Biochemist: A phenylalanine sits on a strand of our target, an RHS repeat domain-containing protein from Pseudomonas aeruginosa. What faces it?

The target sequence is AYDELGRLLRAVGAGGQTRSFAYDLNDNPVGETNPRQFAHSQTFDALDRLVGQSDPLGGKTQLAYDAQDNLTEVKDPRGDTTRY

The starting minibinder, 69 residues long, is SKAERLIRQAEELLASEPKSDKQRRMLRILLIYKLQFQTALEKGGDEEKERRKEKQLENGISIARKEMQ

Structure prediction before any mutation:
Amino acid sequence: AYDELGRLLRAVGAGGQTRSFAYDLNDNPVGETNPRQFAHSQTFDALDRLVGQSDPLGGKTQLAYDAQDNLTEVKDPRGDTTRY
Amino acid sequence: SKAERLIRQAEELLASEPKSDKQRRMLRILLIYKLQFQTALEKGGDEEKERRKEKQLENGISIARKEMQ
């Protein structure tokens, strides 16, 4: 299902479970919920690039980019950094 | 089209079962990239945003493929 702005509002997954999405004023998907399970939230920088994600248990993942919009680093909730 | 191909490639990866927290986190990132690209395509009217989100999704697919190996 999509809203009037063409943004995906809901997707049906395996077993009939649905995911609901929320968006900010720049059309970035800032939140996702499953009614029976977990919610995730996302943060974006001024260029609308994903820079953070919180998992349902409160773990935070951080992302970094180069000037060409390539993902260069992911720092997991435990502080382990993967570089690309 | 390239757009349809990238979205299909992302969906195939997203259907994979992650075997580690690292893989799970990468698939979550890929999902967000796909959603942003799909939204930019659906809304239209901003070719620069479409190109940037396409590049970002393409980059994410490349990374996710390596991570899932």

Structural biologist: That is target Phe44, and Ile32 and Gln36 from the binder's second helix rest against it. All structures and binding effects here are computed estimates, untested by experiment. We compare each mutant with the parent sequence, meaning the best binder so far.

Biochemist: Would Gln36 to Tyr help or hurt?

Structural biologist: It is predicted to hurt. Tyrosine keeps glutamine's hydrogen bonds to target Asn28 and the Asp48 backbone, but binder Ile32 loses touch with target Pro29 and Phe44. The larger ring may crowd its neighbor away.

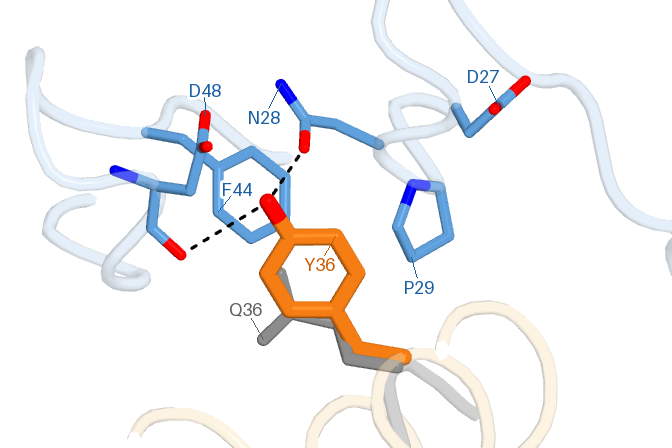
Gln36 to Tyr near target Asn28, Pro29, Phe44 and Asp48, with the old side chain gray, the new orange and target residues blue. The close-ups each come from a single predicted structure, whose polar contacts are dashed; the discussion ignores those that don't recur across predictions.

Biochemist: Is Ser62 to Glu a downgrade?

Structural biologist: No, the prediction is a lateral move. Neither side chain makes lasting target contact from this spot on the third helix, and serine stays.

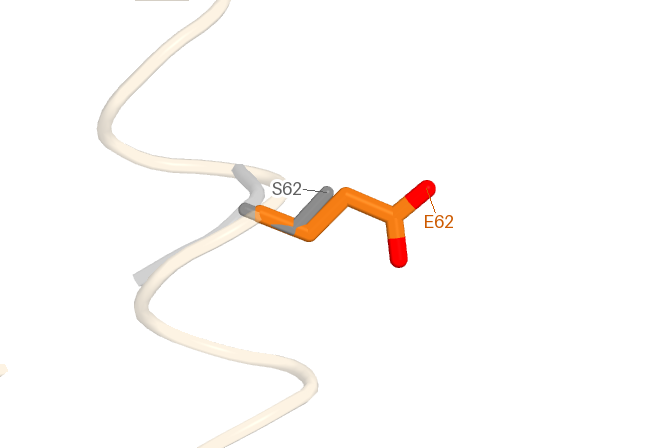
Ser62 to Glu, with no target residue close enough to draw.

Biochemist: With Gln36 to Lys and Glu42 to Phe, does the binder become less sticky?

Structural biologist: Yes, less sticky in the model. Lys36 keeps glutamine's contacts, and Phe42 lies against target Gly6 as glutamate did. Binder Lys49 and Lys53 lose hydrogen bonds to the target backbone, but neither substitution can be singled out.

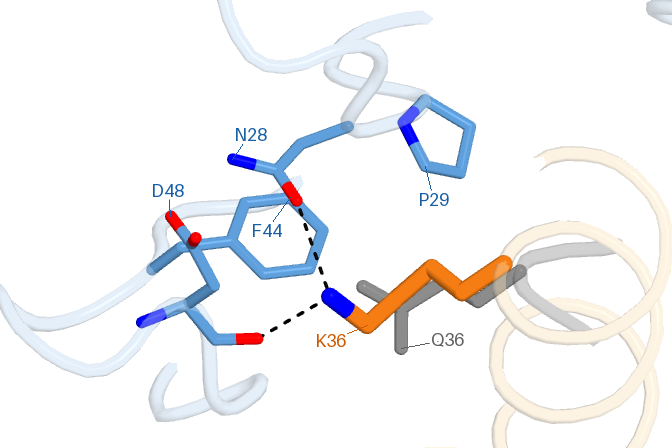
Gln36 to Lys near target Asn28, Pro29, Phe44 and Asp48.

Biochemist: What is the expected outcome of Asn59 to Gln?

Structural biologist: Likely comparable to the parent sequence, which we keep. Both amides hydrogen-bond to the backbone of target Leu71, so the extra length seems to matter little.

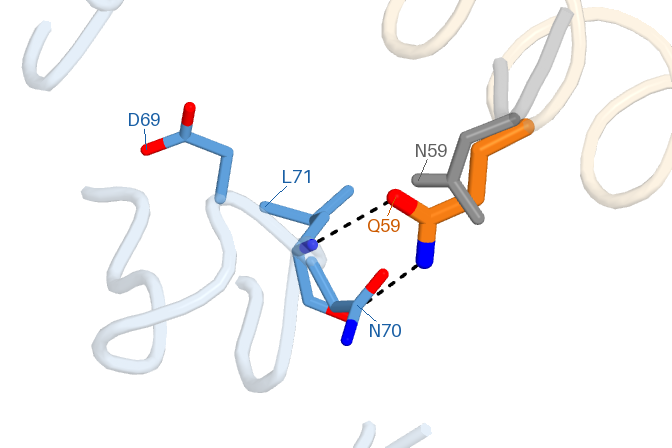
Asn59 to Gln beside target Asp69, Asn70 and Leu71.

Biochemist: Would Tyr33 to Ile with Gln36 to Asp help or hurt?

Structural biologist: The pair is predicted to hurt. Isoleucine cannot make tyrosine's hydrogen bond to target Tyr65. Aspartate, shorter than glutamine, keeps contact with target Pro29 but loses the bonds to Asn28 and Asp48. Either loss could contribute.

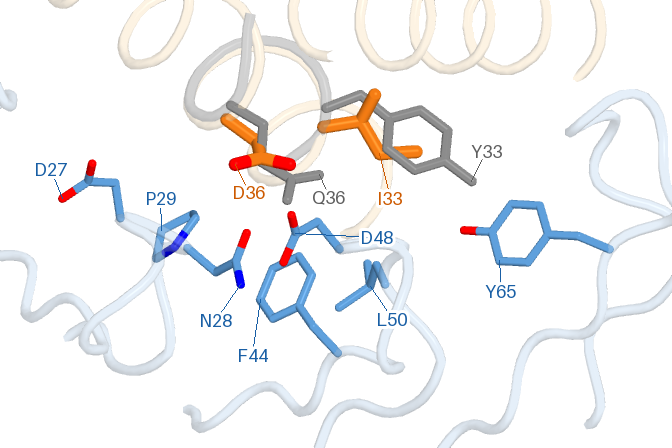
Tyr33 to Ile and Gln36 to Asp near target Asn28, Pro29, Asp48 and Tyr65.

Biochemist: Should Lys53 to His count as a downgrade?

Structural biologist: No, it is a predicted upgrade and becomes the parent sequence. Lysine hydrogen-bonded to the backbone of target Asp48, whereas histidine rests against that residue. Binder Arg51 gains a salt bridge to target Asp69, and binder Arg52 settles against target Leu47 and Arg49. The third helix may simply seat better.

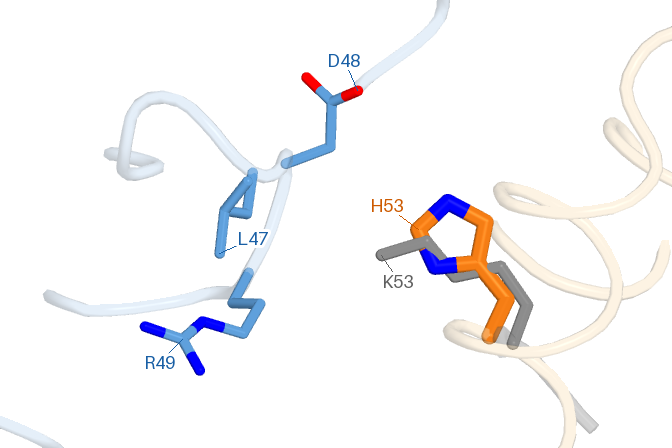
Lys53 to His beside target Leu47, Asp48 and Arg49.

Biochemist: Is the mutant with Arg28 to Gln, Ile32 to Pro, Thr39 to Ile and Ile63 to Ala less sticky?

Structural biologist: Yes, according to the prediction. Gln28 and Ile39 add contacts, but Pro32 gives up target Pro29, Phe44 and Leu50, and Ala63 loses target Leu71. Proline also tends to disrupt helices, making it a suspect, though nothing isolates it.

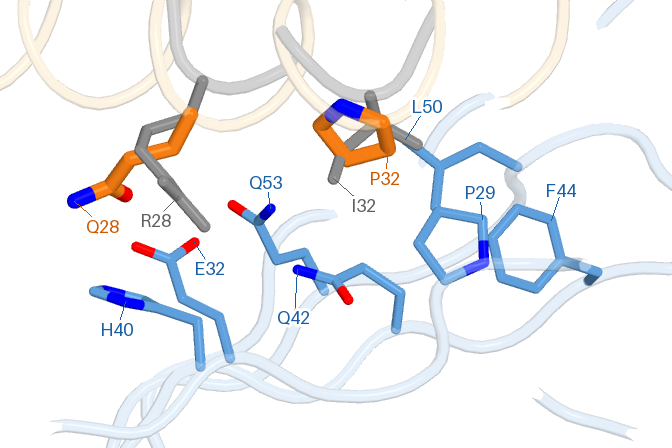
Ile32 to Pro and Arg28 to Gln near target Pro29, His40, Phe44 and Leu50.

Biochemist: What should we expect from Glu42 to His?

Structural biologist: Binding is likely much impaired. Glutamate lay against target Gly6, and the mutant cannot be placed on the target with confidence. That modest contact does not explain so large a drop.

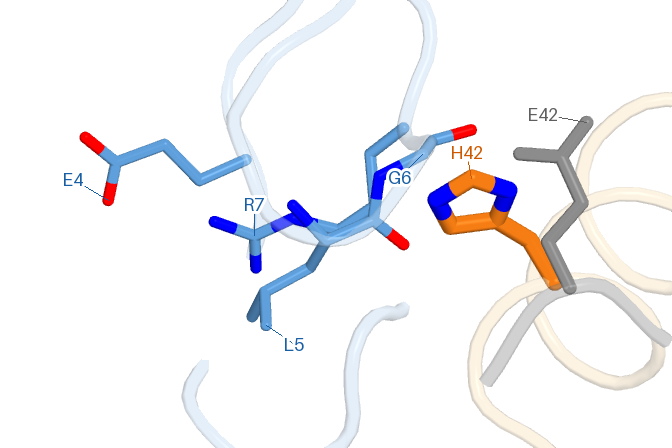
Glu42 to His, laid onto the parent sequence's pose near target Glu4, Leu5, Gly6 and Arg7.

Biochemist: Do Ile32 to Thr, Arg51 to Glu, Asn59 to Arg and Ser62 to Glu together help or hurt?

Structural biologist: They hurt in the model. Thr32 retains most of isoleucine's contacts but brings a hydroxyl into a greasy patch. Glu51 loses the salt bridge to target Asp69, Arg59 loses the backbone bond to target Leu71, and Glu62 still has no steady partner. The blame may be shared.

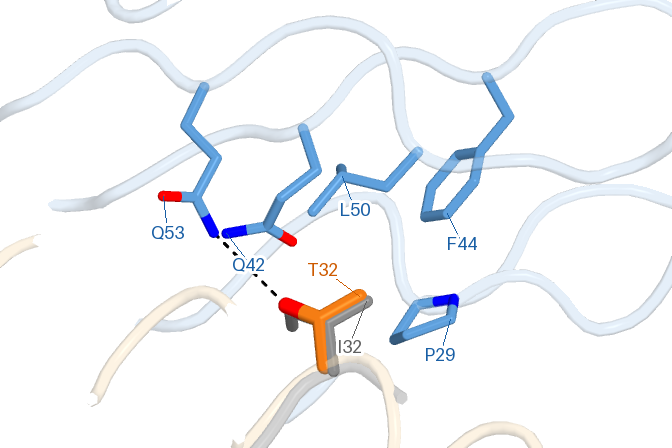
Ile32 to Thr among target Pro29, Gln42, Phe44, Leu50 and Gln53.

Biochemist: Is Tyr33 to Lys with Glu67 to Pro a downgrade?

Structural biologist: Yes, a predicted downgrade. Lys33 still hydrogen-bonds to target Tyr65, but Pro67 loses glutamate's bond to target Tyr84. Binder Lys49 and Arg51 also lose salt bridges, so the third helix may have shifted.

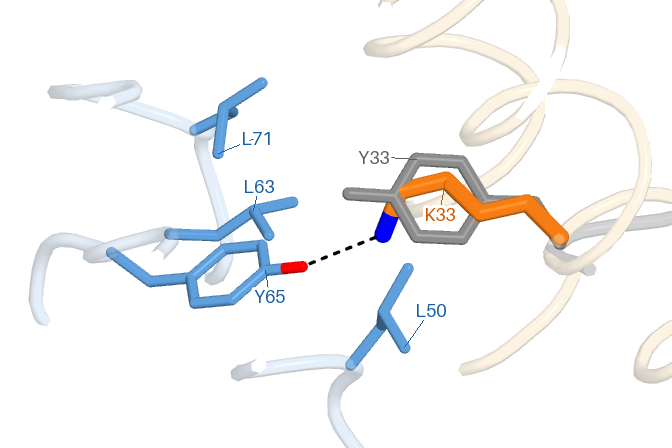
Tyr33 to Lys near target Leu50, Leu63, Tyr65 and Leu71.

Biochemist: Do Arg25 to Ile and Leu35 to Glu make it less sticky?

Structural biologist: No, it is predicted to be stickier, and both enter the parent sequence. Ile25 gives up the salt bridge to target Asp76. Glu35 keeps leucine's packing against target Phe21 and Pro29 while adding a salt bridge to target Arg10 and a hydrogen bond to Tyr23. That pairing plausibly helps, although the substitutions came together.

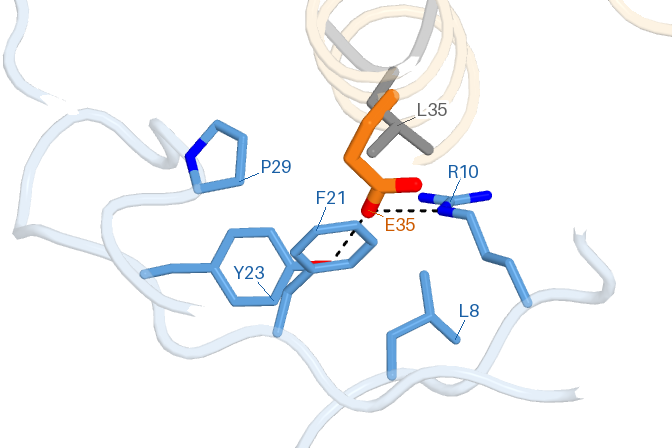
Leu35 to Glu among target Leu8, Arg10, Phe21, Tyr23 and Pro29.

Biochemist: What is the expected result of Glu42 to Lys?

Structural biologist: Likely far weaker binding. In this parent sequence Glu42 also pairs with target Arg10, whereas lysine only grazes target Leu5 and Gly6. Charge reversal probably contributes, but histidine fared badly before that bridge appeared, so it cannot be the whole story.

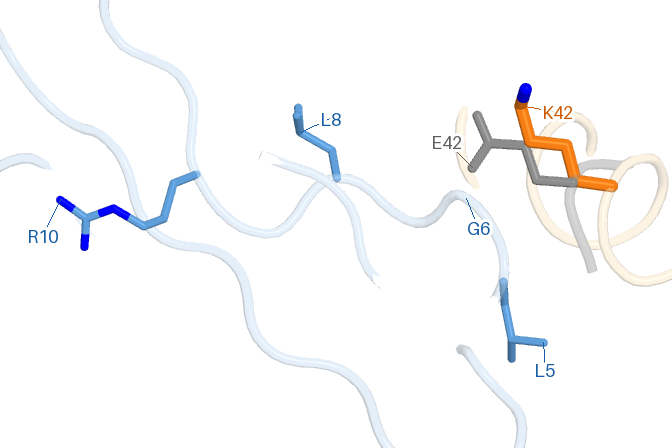
Glu42 to Lys near target Leu5, Gly6, Leu8 and Arg10.

Biochemist: Would Glu35 to Arg help or hurt?

Structural biologist: It is predicted to hurt badly. Arginine finds target Glu32, but abandons the Arg10 salt bridge and Tyr23 hydrogen bond and approaches positively charged Arg19. This part of the target seems to prefer an acid.

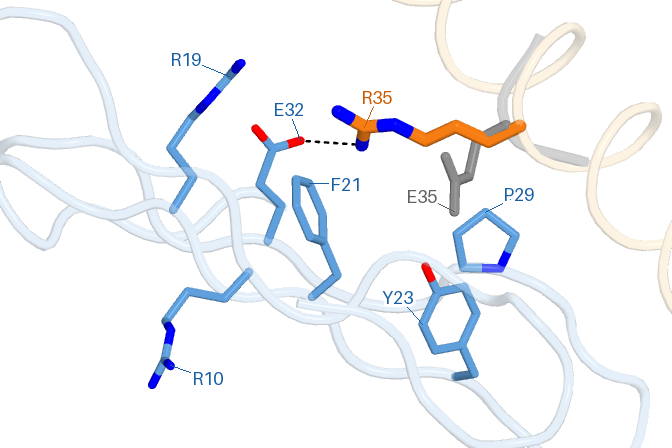
Glu35 to Arg near target Arg10, Arg19, Phe21, Tyr23 and Glu32.

Biochemist: Is Ala15 to Trp a downgrade?

Structural biologist: No, essentially a lateral move in the model, so alanine stays. From the first helix, alanine just brushes target Ala14, and even tryptophan only skims Gly13 and Ala14.

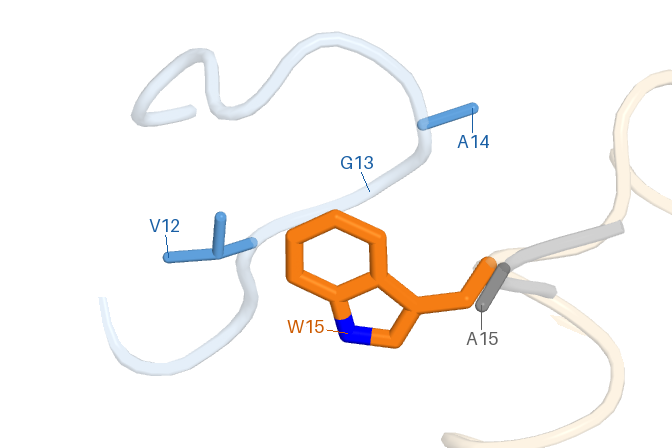
Ala15 to Trp near target Val12, Gly13 and Ala14.

Biochemist: With Ile7 to Met, Lys34 to Tyr, Gln56 to Met and Arg65 to Lys, is the binder less sticky?

Structural biologist: No, stickier by prediction, and this becomes the parent sequence. Tyr34 reaches target Val12, where lysine had no steady contact. Met56 lies against target Arg49 and Tyr65, which glutamine only grazed. Binder positions 7 and 65 stay off the interface. Added nonpolar packing is a plausible cause, though no substitution earns the credit alone.

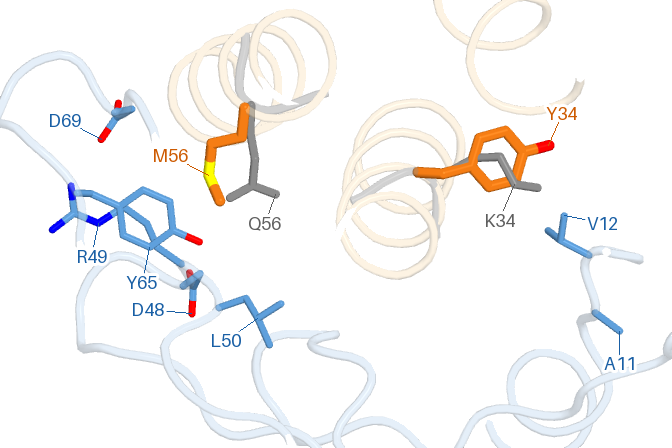
Gln56 to Met and Lys34 to Tyr near target Val12, Arg49 and Tyr65.

Biochemist: What do you expect from Tyr33 to Met?

Structural biologist: Likely comparable binding, so tyrosine stays. Methionine loses the packing against target Leu50 and the hydrogen bond to Tyr65, which suggests those contacts are dispensable in this parent sequence.

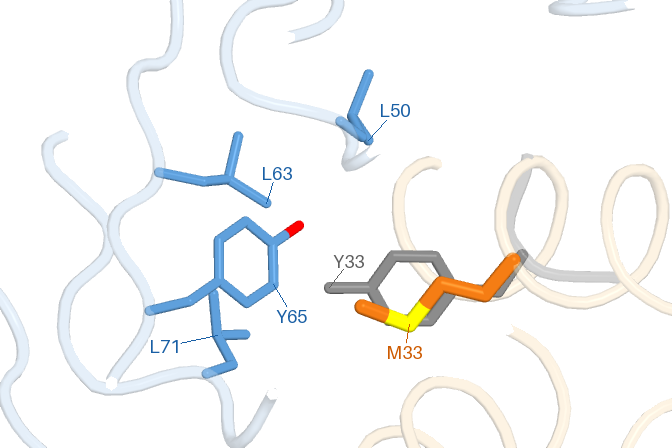
Tyr33 to Met near target Leu50, Leu63, Tyr65 and Leu71.

Biochemist: Would Lys55 to Asn help or hurt?

Structural biologist: Neither, really, in the model, and lysine stays. The shorter asparagine loses hydrogen bonds to target Asn70 and the Gln68 backbone, apparently at little cost.

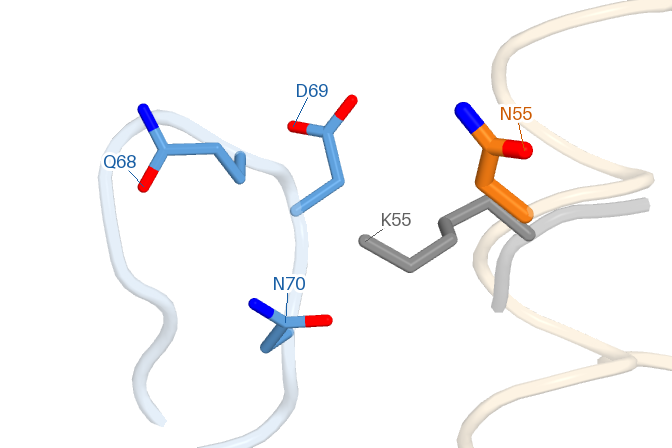
Lys55 to Asn beside target Gln68, Asp69 and Asn70.

Biochemist: Which design comes out best?

Structural biologist: The one carrying Ile7 to Met, Arg25 to Ile, Lys34 to Tyr, Leu35 to Glu, Lys53 to His, Gln56 to Met and Arg65 to Lys. It is predicted to bind far better than the starting design, with a confidently modeled interface.

Its sequence is SKAERLMRQAEELLASEPKSDKQRIMLRILLIYYEQFQTALEKGGDEEKERRHEKMLENGISIAKKEMQ

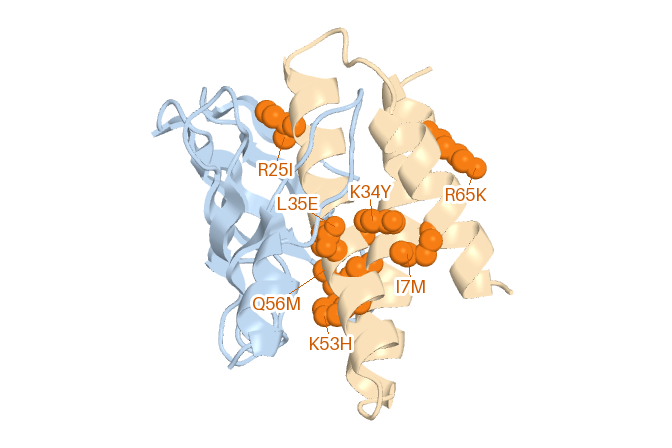
The final complex, with the target pale blue, the binder pale orange and side chains that differ from the start as orange spheres.

Biochemist: So what does this target want from a binder?

Structural biologist: The predictions favor a second helix with nonpolar side chains, Ile29 and Ile32, covering the target patch of Pro29, Phe44, Leu50 and Leu63. Beside them, binder Gln36 supplies an amide for target Asn28 and the Asp48 backbone, while acids at binder positions 35 and 42 pair with target Arg10. Tyr34 adds packing against target Val12.

On the third helix, the favored design has histidine at 53, methionine at 56, an amide at 59 for the target Leu71 backbone, and basic residues at 49, 51 and 52 facing target Asp48 and Asp69. Binder positions 15, 33, 55 and 62 tolerated the single substitutions tried.

The predictions argue most strongly against arginine at 35 and lysine or histidine at 42, and also against tyrosine at 36. Proline or threonine at 32 looks risky too, though each appeared only alongside other substitutions.